The target was a bacterial PIN domain-containing protein: MKAFFDSSGLAKRYIEEPGSSRVQEILEEATSLGLSAICIPEIVSALCRRKREGSISHQQYQEAKASLLNEAADSFVVNLTQEILLGTIALLEKSILRAMDAIPIACAMEWNADLFVSSDEKQLLAAKKAGLKITQV

The starting design was an 88-residue minibinder: QEYVEFTSKNGEIFRLYEYEDDDTDYIVTIYKDGGKIYAIIFFDYDDDDDDDELVLVEFDGSIDFDDINFDFVLDFAFDADSVIVFRI

The site was largely helical, with a nonpolar middle formed by target Ala37, Ile38, Ile40, Pro41 and Val44 and further hydrophobic surface around Leu69 and Met100. Target Arg49, Arg52 and Lys65 made a basic flank, while the stretch from Ala73 to Asn79 offered hydrogen bonds. The binder met all this with its strands and loops. Every structure and outcome here was computed from modelled complexes, and none was measured. Each variant was made from the best design so far, called the parent.

## Variant 1: Thr29

Grafting threonine 29 to leucine onto the starting design improved its predicted grip on the target. On the binder's third strand, threonine had only grazed target Pro41, whereas leucine packed against target Ile40. The longer, nonpolar side chain probably suited this hydrophobic patch better. This variant became the parent.

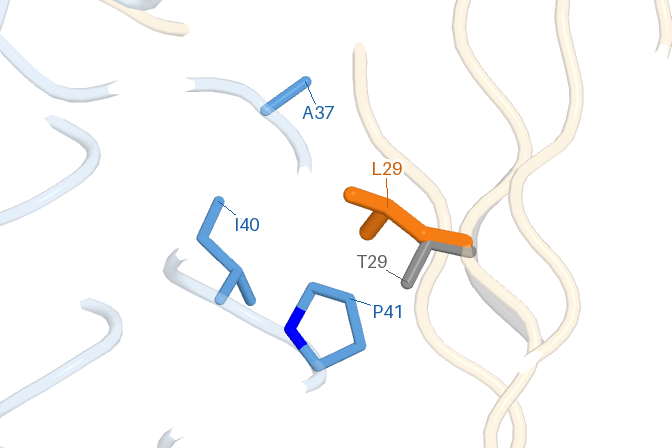
Threonine 29 to leucine, with the old side chain in gray, the new one in orange, and target Ala37, Ile40 and Pro41 in blue. Here and below, any dashes link polar atoms that lie close in one sampled model; the text counts only contacts that most of the models share.

## Variant 2: Lys9

Changing lysine 9 to arginine left predicted affinity about where it was. This loop residue kept its backbone hydrogen bonds to target Ala73 and Ser75 and its packing, but lost the salt bridge to target Asp74, which apparently mattered little. Lysine stayed.

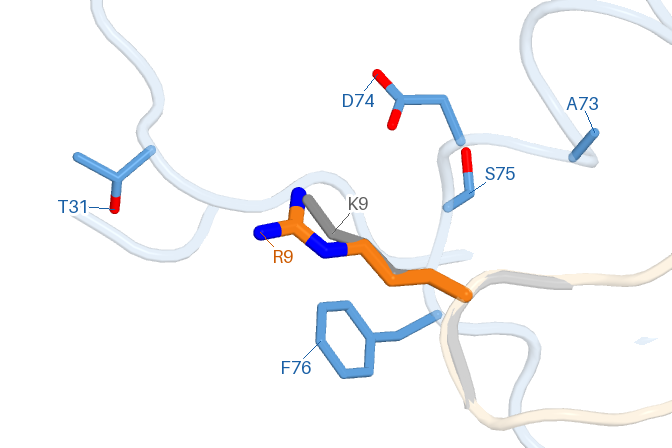
Lysine 9 to arginine, beside target Ala73, Asp74, Ser75 and Phe76.

## Variant 3: Tyr38

Once tyrosine 38 to phenylalanine was in the sequence, computed affinity was essentially unchanged. Either ring lay against target Asn79 from the fourth strand, so the hydroxyl seemed dispensable. The parent kept tyrosine.

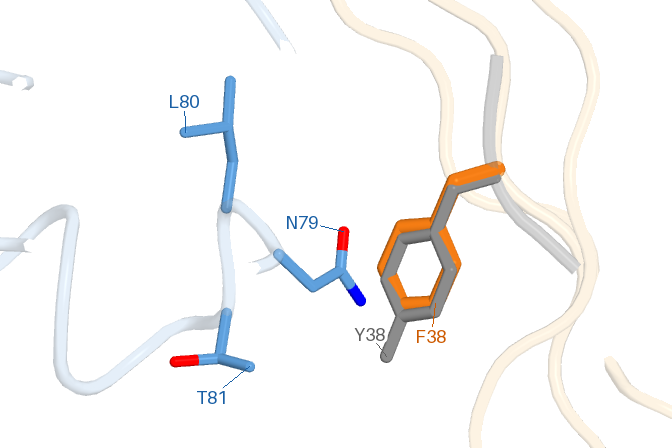
Tyrosine 38 to phenylalanine, with target Asn79, Leu80 and Thr81.

## Variant 4: Ile40

Next to the parent, the isoleucine 40 to phenylalanine variant was predicted to bind far worse, and was dropped. This fourth-strand position still touched target Ala37, Ile38 and Leu80. However, binder Leu29 came away from target Ile40, and binder Tyr31 and Tyr38 lost interactions with target Asn79, which gained a hydrogen bond from binder Glu12. The ring may have been too bulky to let its neighbours settle.

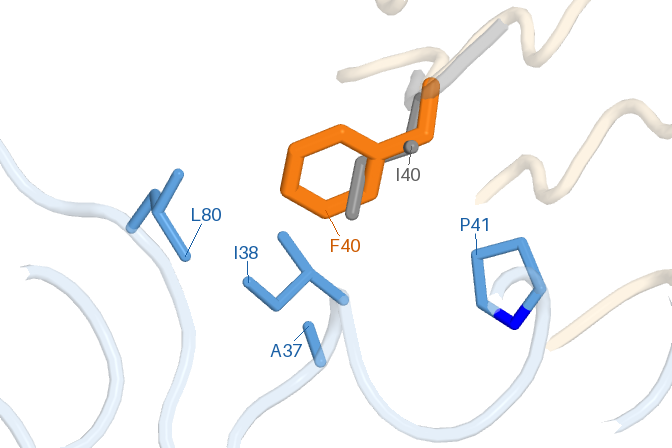
Isoleucine 40 to phenylalanine, among target Ala37, Ile38, Pro41 and Leu80.

## Variant 5: Phe42, Asp44 and Asp46

Consider phenylalanine 42 to leucine, aspartate 44 to glutamate and aspartate 46 to glutamine, which together improved modelled binding. On the fourth strand, Leu42 kept the packing against target Pro41 and Ser45 but no longer touched target Glu42. Binder Glu44 retained the salt bridges to target Arg49 and Arg52, exchanging a hydrogen bond to Ser45 for packing along Arg49. In the following loop, Gln46 rested against target Arg52 where aspartate had formed a salt bridge.

The set may have fitted the helix more comfortably, although no single mutation could be credited. All three were carried forward.

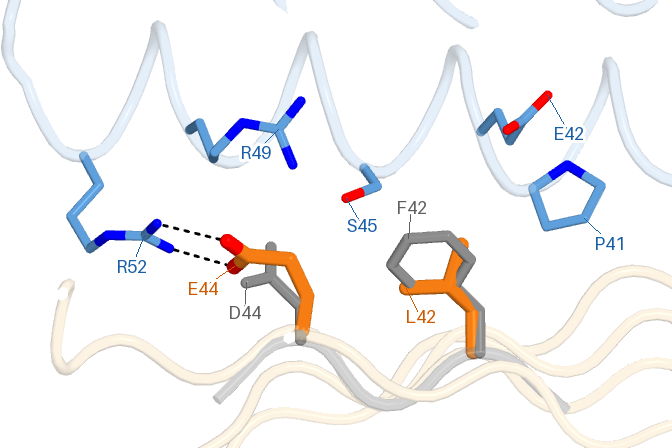
Aspartate 44 to glutamate and phenylalanine 42 to leucine, with target Pro41, Glu42, Ser45, Arg49 and Arg52.

## Variant 6: Val83

Putting valine 83 to phenylalanine into the new parent loosened its predicted hold. Neither side chain made a lasting contact with the target from this loop, and binder Leu29 gained packing against target Pro41, so the contacts did not explain the loss. Valine stayed.

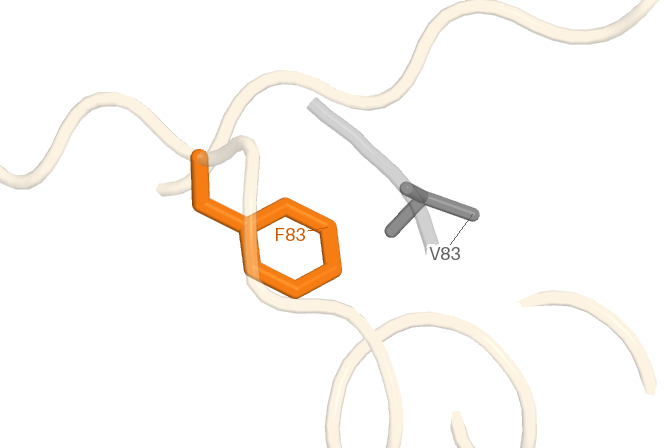
Valine 83 to phenylalanine, with the old binder laid onto the new pose and no target residue near enough to draw.

## Variant 7: Ile40

The mutation of isoleucine 40 to leucine weakened predicted affinity and was not kept. Leucine still met target Ala37 and Ile38 but lost Pro41. Binder Leu29 picked up target Ala37 and Pro41, while binder Tyr31 and Tyr38 again lost interactions with target Asn79. Since leucine and isoleucine are the same size, shape appeared to matter here as well as bulk.

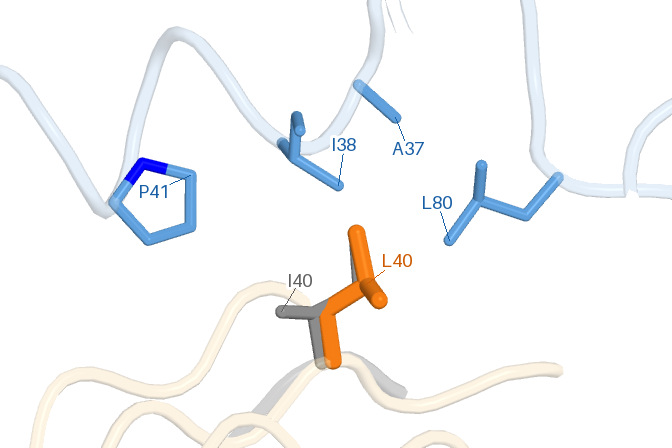
Isoleucine 40 to leucine, with target Ala37, Ile38, Pro41 and Leu80.

## Variant 8: Ile40, Leu42 and Gln46

With isoleucine 40 to tryptophan, leucine 42 to histidine and glutamine 46 to asparagine in place, expected affinity was much lower. Trp40 touched target Ile38 and Leu80 but lost Ala37 and Pro41. His42 hydrogen-bonded to target Ser45 but also left Pro41, and the shorter Asn46 scarcely reached target Arg52. Crowding by tryptophan would fit the earlier phenylalanine result, though its share could not be separated. None was kept.

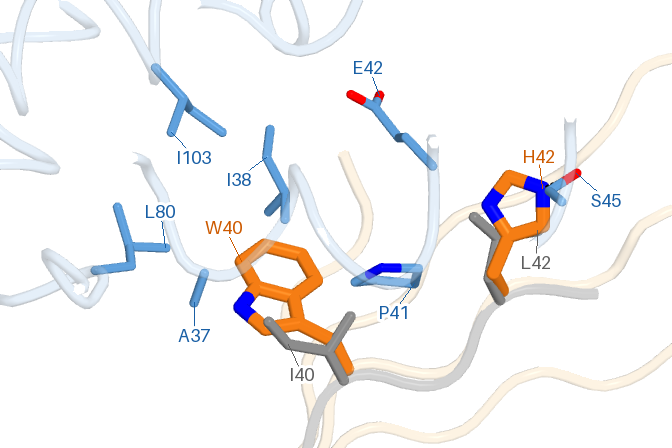
Isoleucine 40 to tryptophan and leucine 42 to histidine, with target Ala37, Ile38, Pro41, Ser45 and Leu80.

## Variant 9: Ile13, Tyr38 and Glu44

Compared with the parent, a variant combining isoleucine 13 to aspartate, tyrosine 38 to phenylalanine and glutamate 44 to aspartate was predicted to bind worse, and was discarded. Position 13, on the second strand, had no stable target contact before or after. Phe38 only brushed target Asn79. Asp44 kept both arginine salt bridges, trading packing along target Arg49 for a hydrogen bond to Ser45. Aspartate is a poor strand former and might have unsettled the sheet at position 13, but that mutation was not tested alone.

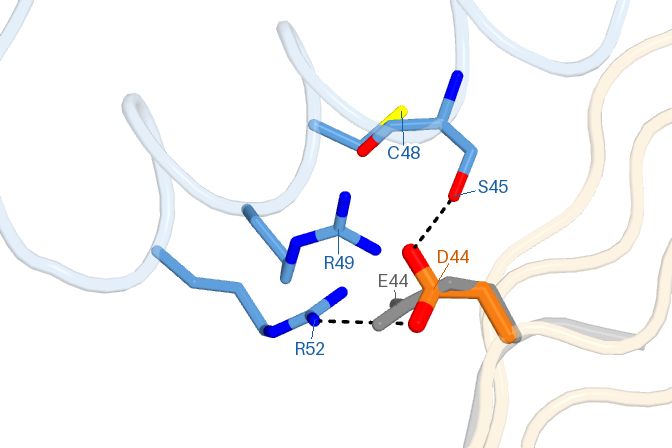
Glutamate 44 to aspartate, with target Ser45, Cys48, Arg49 and Arg52.

## Variant 10: Glu12

Take glutamate 12 to aspartate, which left modelled binding much the same. This second-strand residue gave up packing against target Val77 and hydrogen-bonded to target Asn79, while binder Tyr31 moved its hydrogen bond from Asn79 to the backbone of target Leu80. The gains and losses may have cancelled, and the parent stood.

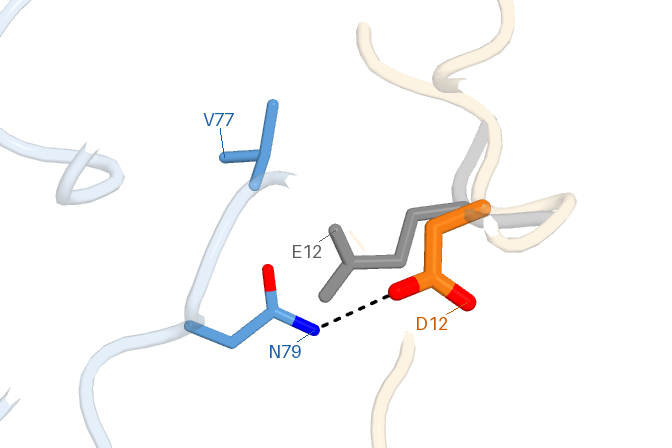
Glutamate 12 to aspartate, near target Val77 and Asn79.

## Variant 11: Phe86

Introducing phenylalanine 86 to histidine weakened the parent's predicted grip. From the sixth strand, phenylalanine had packed against target Ile103; histidine touched target Leu85 instead, and binder Leu29 lost target Ile40. A smaller, more polar ring was probably a poorer match for this hydrophobic surface. Phenylalanine stayed.

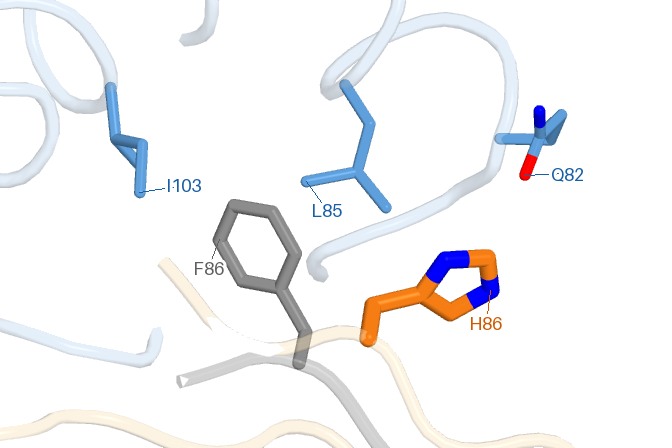
Phenylalanine 86 to histidine, with target Gln82, Leu85 and Ile103.

## Variant 12: Asp33

Mutating aspartate 33 to phenylalanine made little difference to computed affinity. This third-strand position lost its hydrogen bond to target Asn79 but still lay against that residue, suggesting that the bond was minor or that the ring made up for it. The mutation was not adopted.

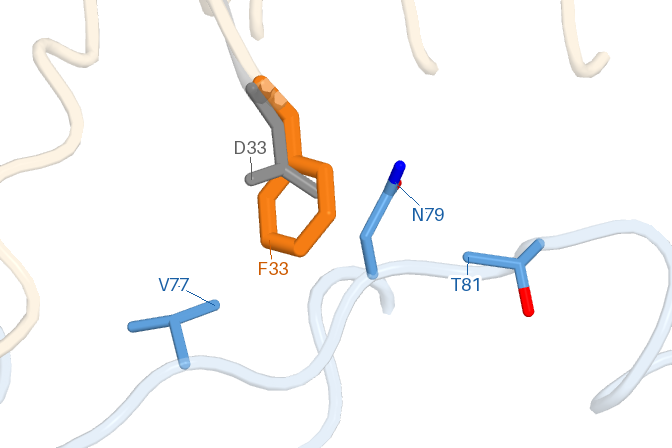
Aspartate 33 to phenylalanine, with target Val77, Asn79 and Thr81.

## Variant 13: Glu18

Once glutamate 18 to arginine was introduced, predicted affinity fell. From the second strand, glutamate had formed a salt bridge with target Lys65, hydrogen-bonded to Tyr61 and packed against Val44. Arginine lost these, touched target Cys48 and brought its positive charge near target Lys51 and Arg52. Replacing attraction with repulsion was the likely cost, and glutamate was retained.

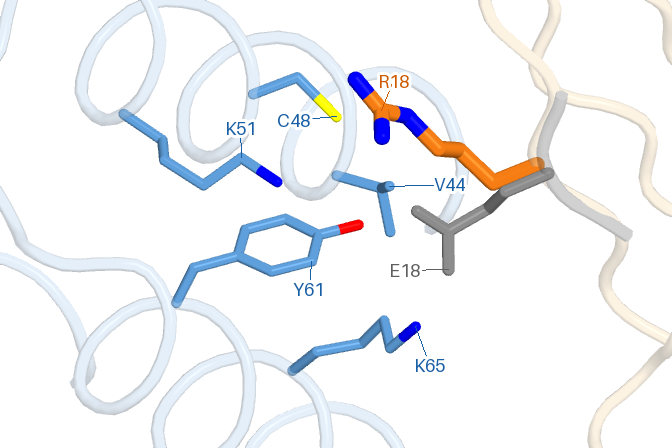
Glutamate 18 to arginine, with target Val44, Cys48, Lys51, Tyr61 and Lys65.

## Variant 14: Phe14

Beside the parent, the phenylalanine 14 to leucine variant was expected to bind less well. The second-strand ring had rested on target Val77, which leucine hardly reached. That lost packing probably outweighed a new backbone hydrogen bond from binder Ile88 to target Arg98. The parent was unchanged.

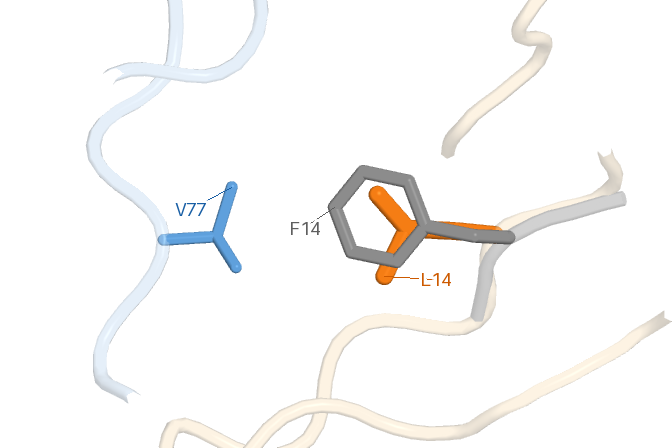
Phenylalanine 14 to leucine, beside target Val77.

## Variant 15: Phe6, Leu16 and Leu42

Consider phenylalanine 6 to valine, leucine 16 to glutamine and leucine 42 to phenylalanine, which together made predicted binding far worse. The variant could not be placed reliably on the target, so its contacts were unknown. In the parent, first-strand Phe6 had covered target Ile40, Leu69, Ala72 and Ala73, and second-strand Leu16 had also met Leu69. Shrinking one and making the other polar plausibly undid that cluster, whereas Phe42 had been accommodated in earlier designs. All three were discarded.

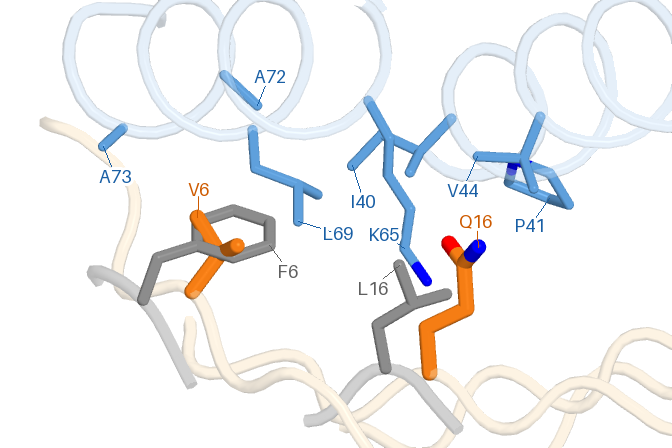
Phenylalanine 6 to valine and leucine 16 to glutamine, with target residues including Ile40, Leu69, Ala72 and Ala73.

## Variant 16: Glu12, Glu44 and Asp52

Grafting glutamate 12 to aspartate, glutamate 44 to aspartate and aspartate 52 to proline onto the parent left its modelled grip about the same, and none was kept. Asp12 again exchanged target Val77 for Asn79, and proline removed the loop's salt bridge from position 52 to target Arg49. Binder Asp44 still paired with target Arg49 and Arg52, which perhaps sufficed. Its tolerance here also cast more suspicion on Asp13 in variant 9.

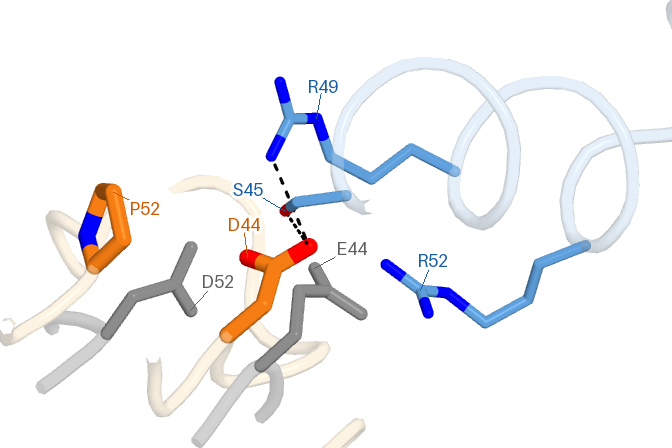
Glutamate 44 to aspartate and aspartate 52 to proline, with target Ser45, Arg49 and Arg52.

## Variant 17: Tyr38

Changing tyrosine 38 to glutamine reduced predicted affinity. Glutamine hydrogen-bonded to the backbone of target Leu80, but the ring's packing against target Asn79 disappeared, as did the hydrogen bond from binder Tyr31 to Asn79. Since phenylalanine alone had been tolerated, the aromatic ring seemed to be the useful part. Tyrosine stayed.

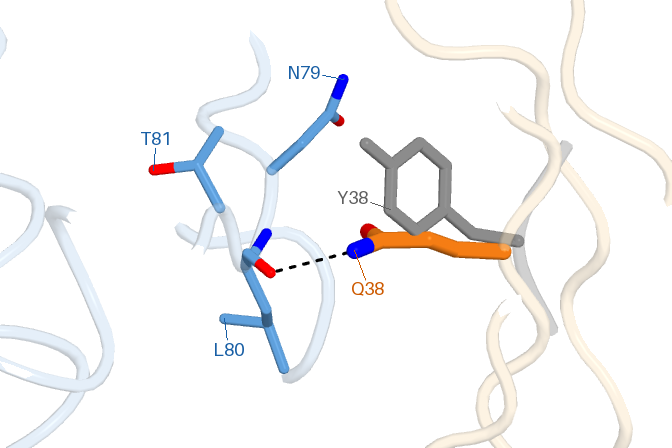
Tyrosine 38 to glutamine, with target Asn79, Leu80 and Thr81.

## Variant 18: Glu12

With glutamate 12 to isoleucine in the sequence, computed affinity rose, and this variant became the parent. The contacts did not account for it, since isoleucine only skimmed target Val77, where glutamate had packed. A β-branched residue might have steadied the strand, or it might have helped to remove the negative charge, which aspartate had preserved.

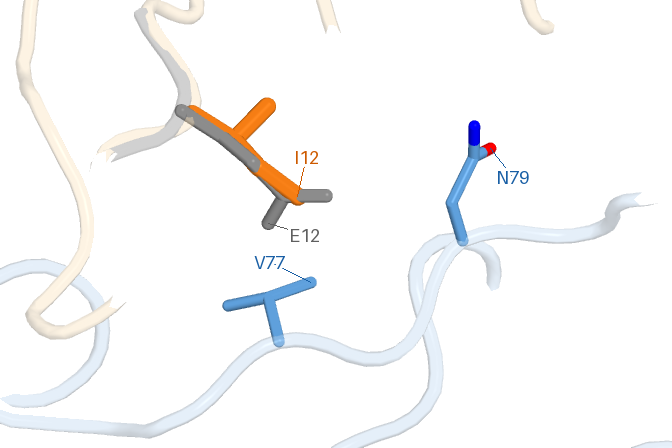
Glutamate 12 to isoleucine, near target Val77 and Asn79.

## Variant 19: Val83

Against this new parent, the valine 83 to phenylalanine variant was predicted to bind about equally well, and was not adopted. The loop position again made no persistent contact with the target, leaving no evident reason why the same mutation had been costly earlier.

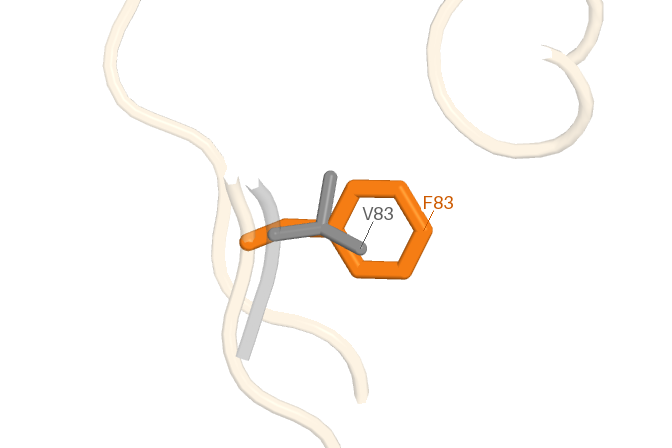
Valine 83 to phenylalanine, with no target residue close enough to show.

## The best design

The best design came from variant 18 and carried threonine 29 to leucine, phenylalanine 42 to leucine, aspartate 44 to glutamate, aspartate 46 to glutamine and glutamate 12 to isoleucine. It was predicted to bind far better than the start, with a confidently modelled interface.

Its sequence was: QEYVEFTSKNGIIFRLYEYEDDDTDYIVLIYKDGGKIYAIILFEYQDDDDDDELVLVEFDGSIDFDDINFDFVLDFAFDADSVIVFRI

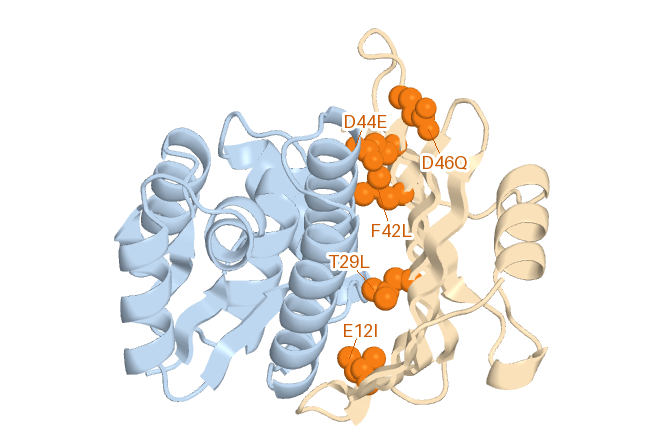
The whole final complex, with the target in pale blue, the binder in pale orange and the side chains that differ from the start as orange spheres.

## What this target wants

The predictions favored closely fitted aliphatic side chains over the target's nonpolar middle: leucine at binder position 29, isoleucine at 40 and, as part of a combined change, leucine at 42. Position 40 was particularly selective, with leucine faring worse and both variants bearing an aromatic ring there far worse.

Around that centre they favored keeping binder Phe14 on target Val77, Phe86 on the hydrophobic patch around target Ile103, and an aromatic ring at 38 against target Asn79. Binder Phe6 and Leu16 appeared to anchor the target's Leu69 patch, although they were only changed together. Smaller or more polar replacements at these positions were best avoided, even when they brought a new hydrogen bond.

Facing the basic flank, the predictions favored glutamate over arginine at binder position 18, and either acid at 44 could pair with target Arg49 and Arg52. Individual polar side-chain contacts from binder positions 9, 33 and 52 seemed more expendable. Isoleucine was favored over an acid at 12 despite hardly touching the target, so positions at the edge of the interface were also worth exploring.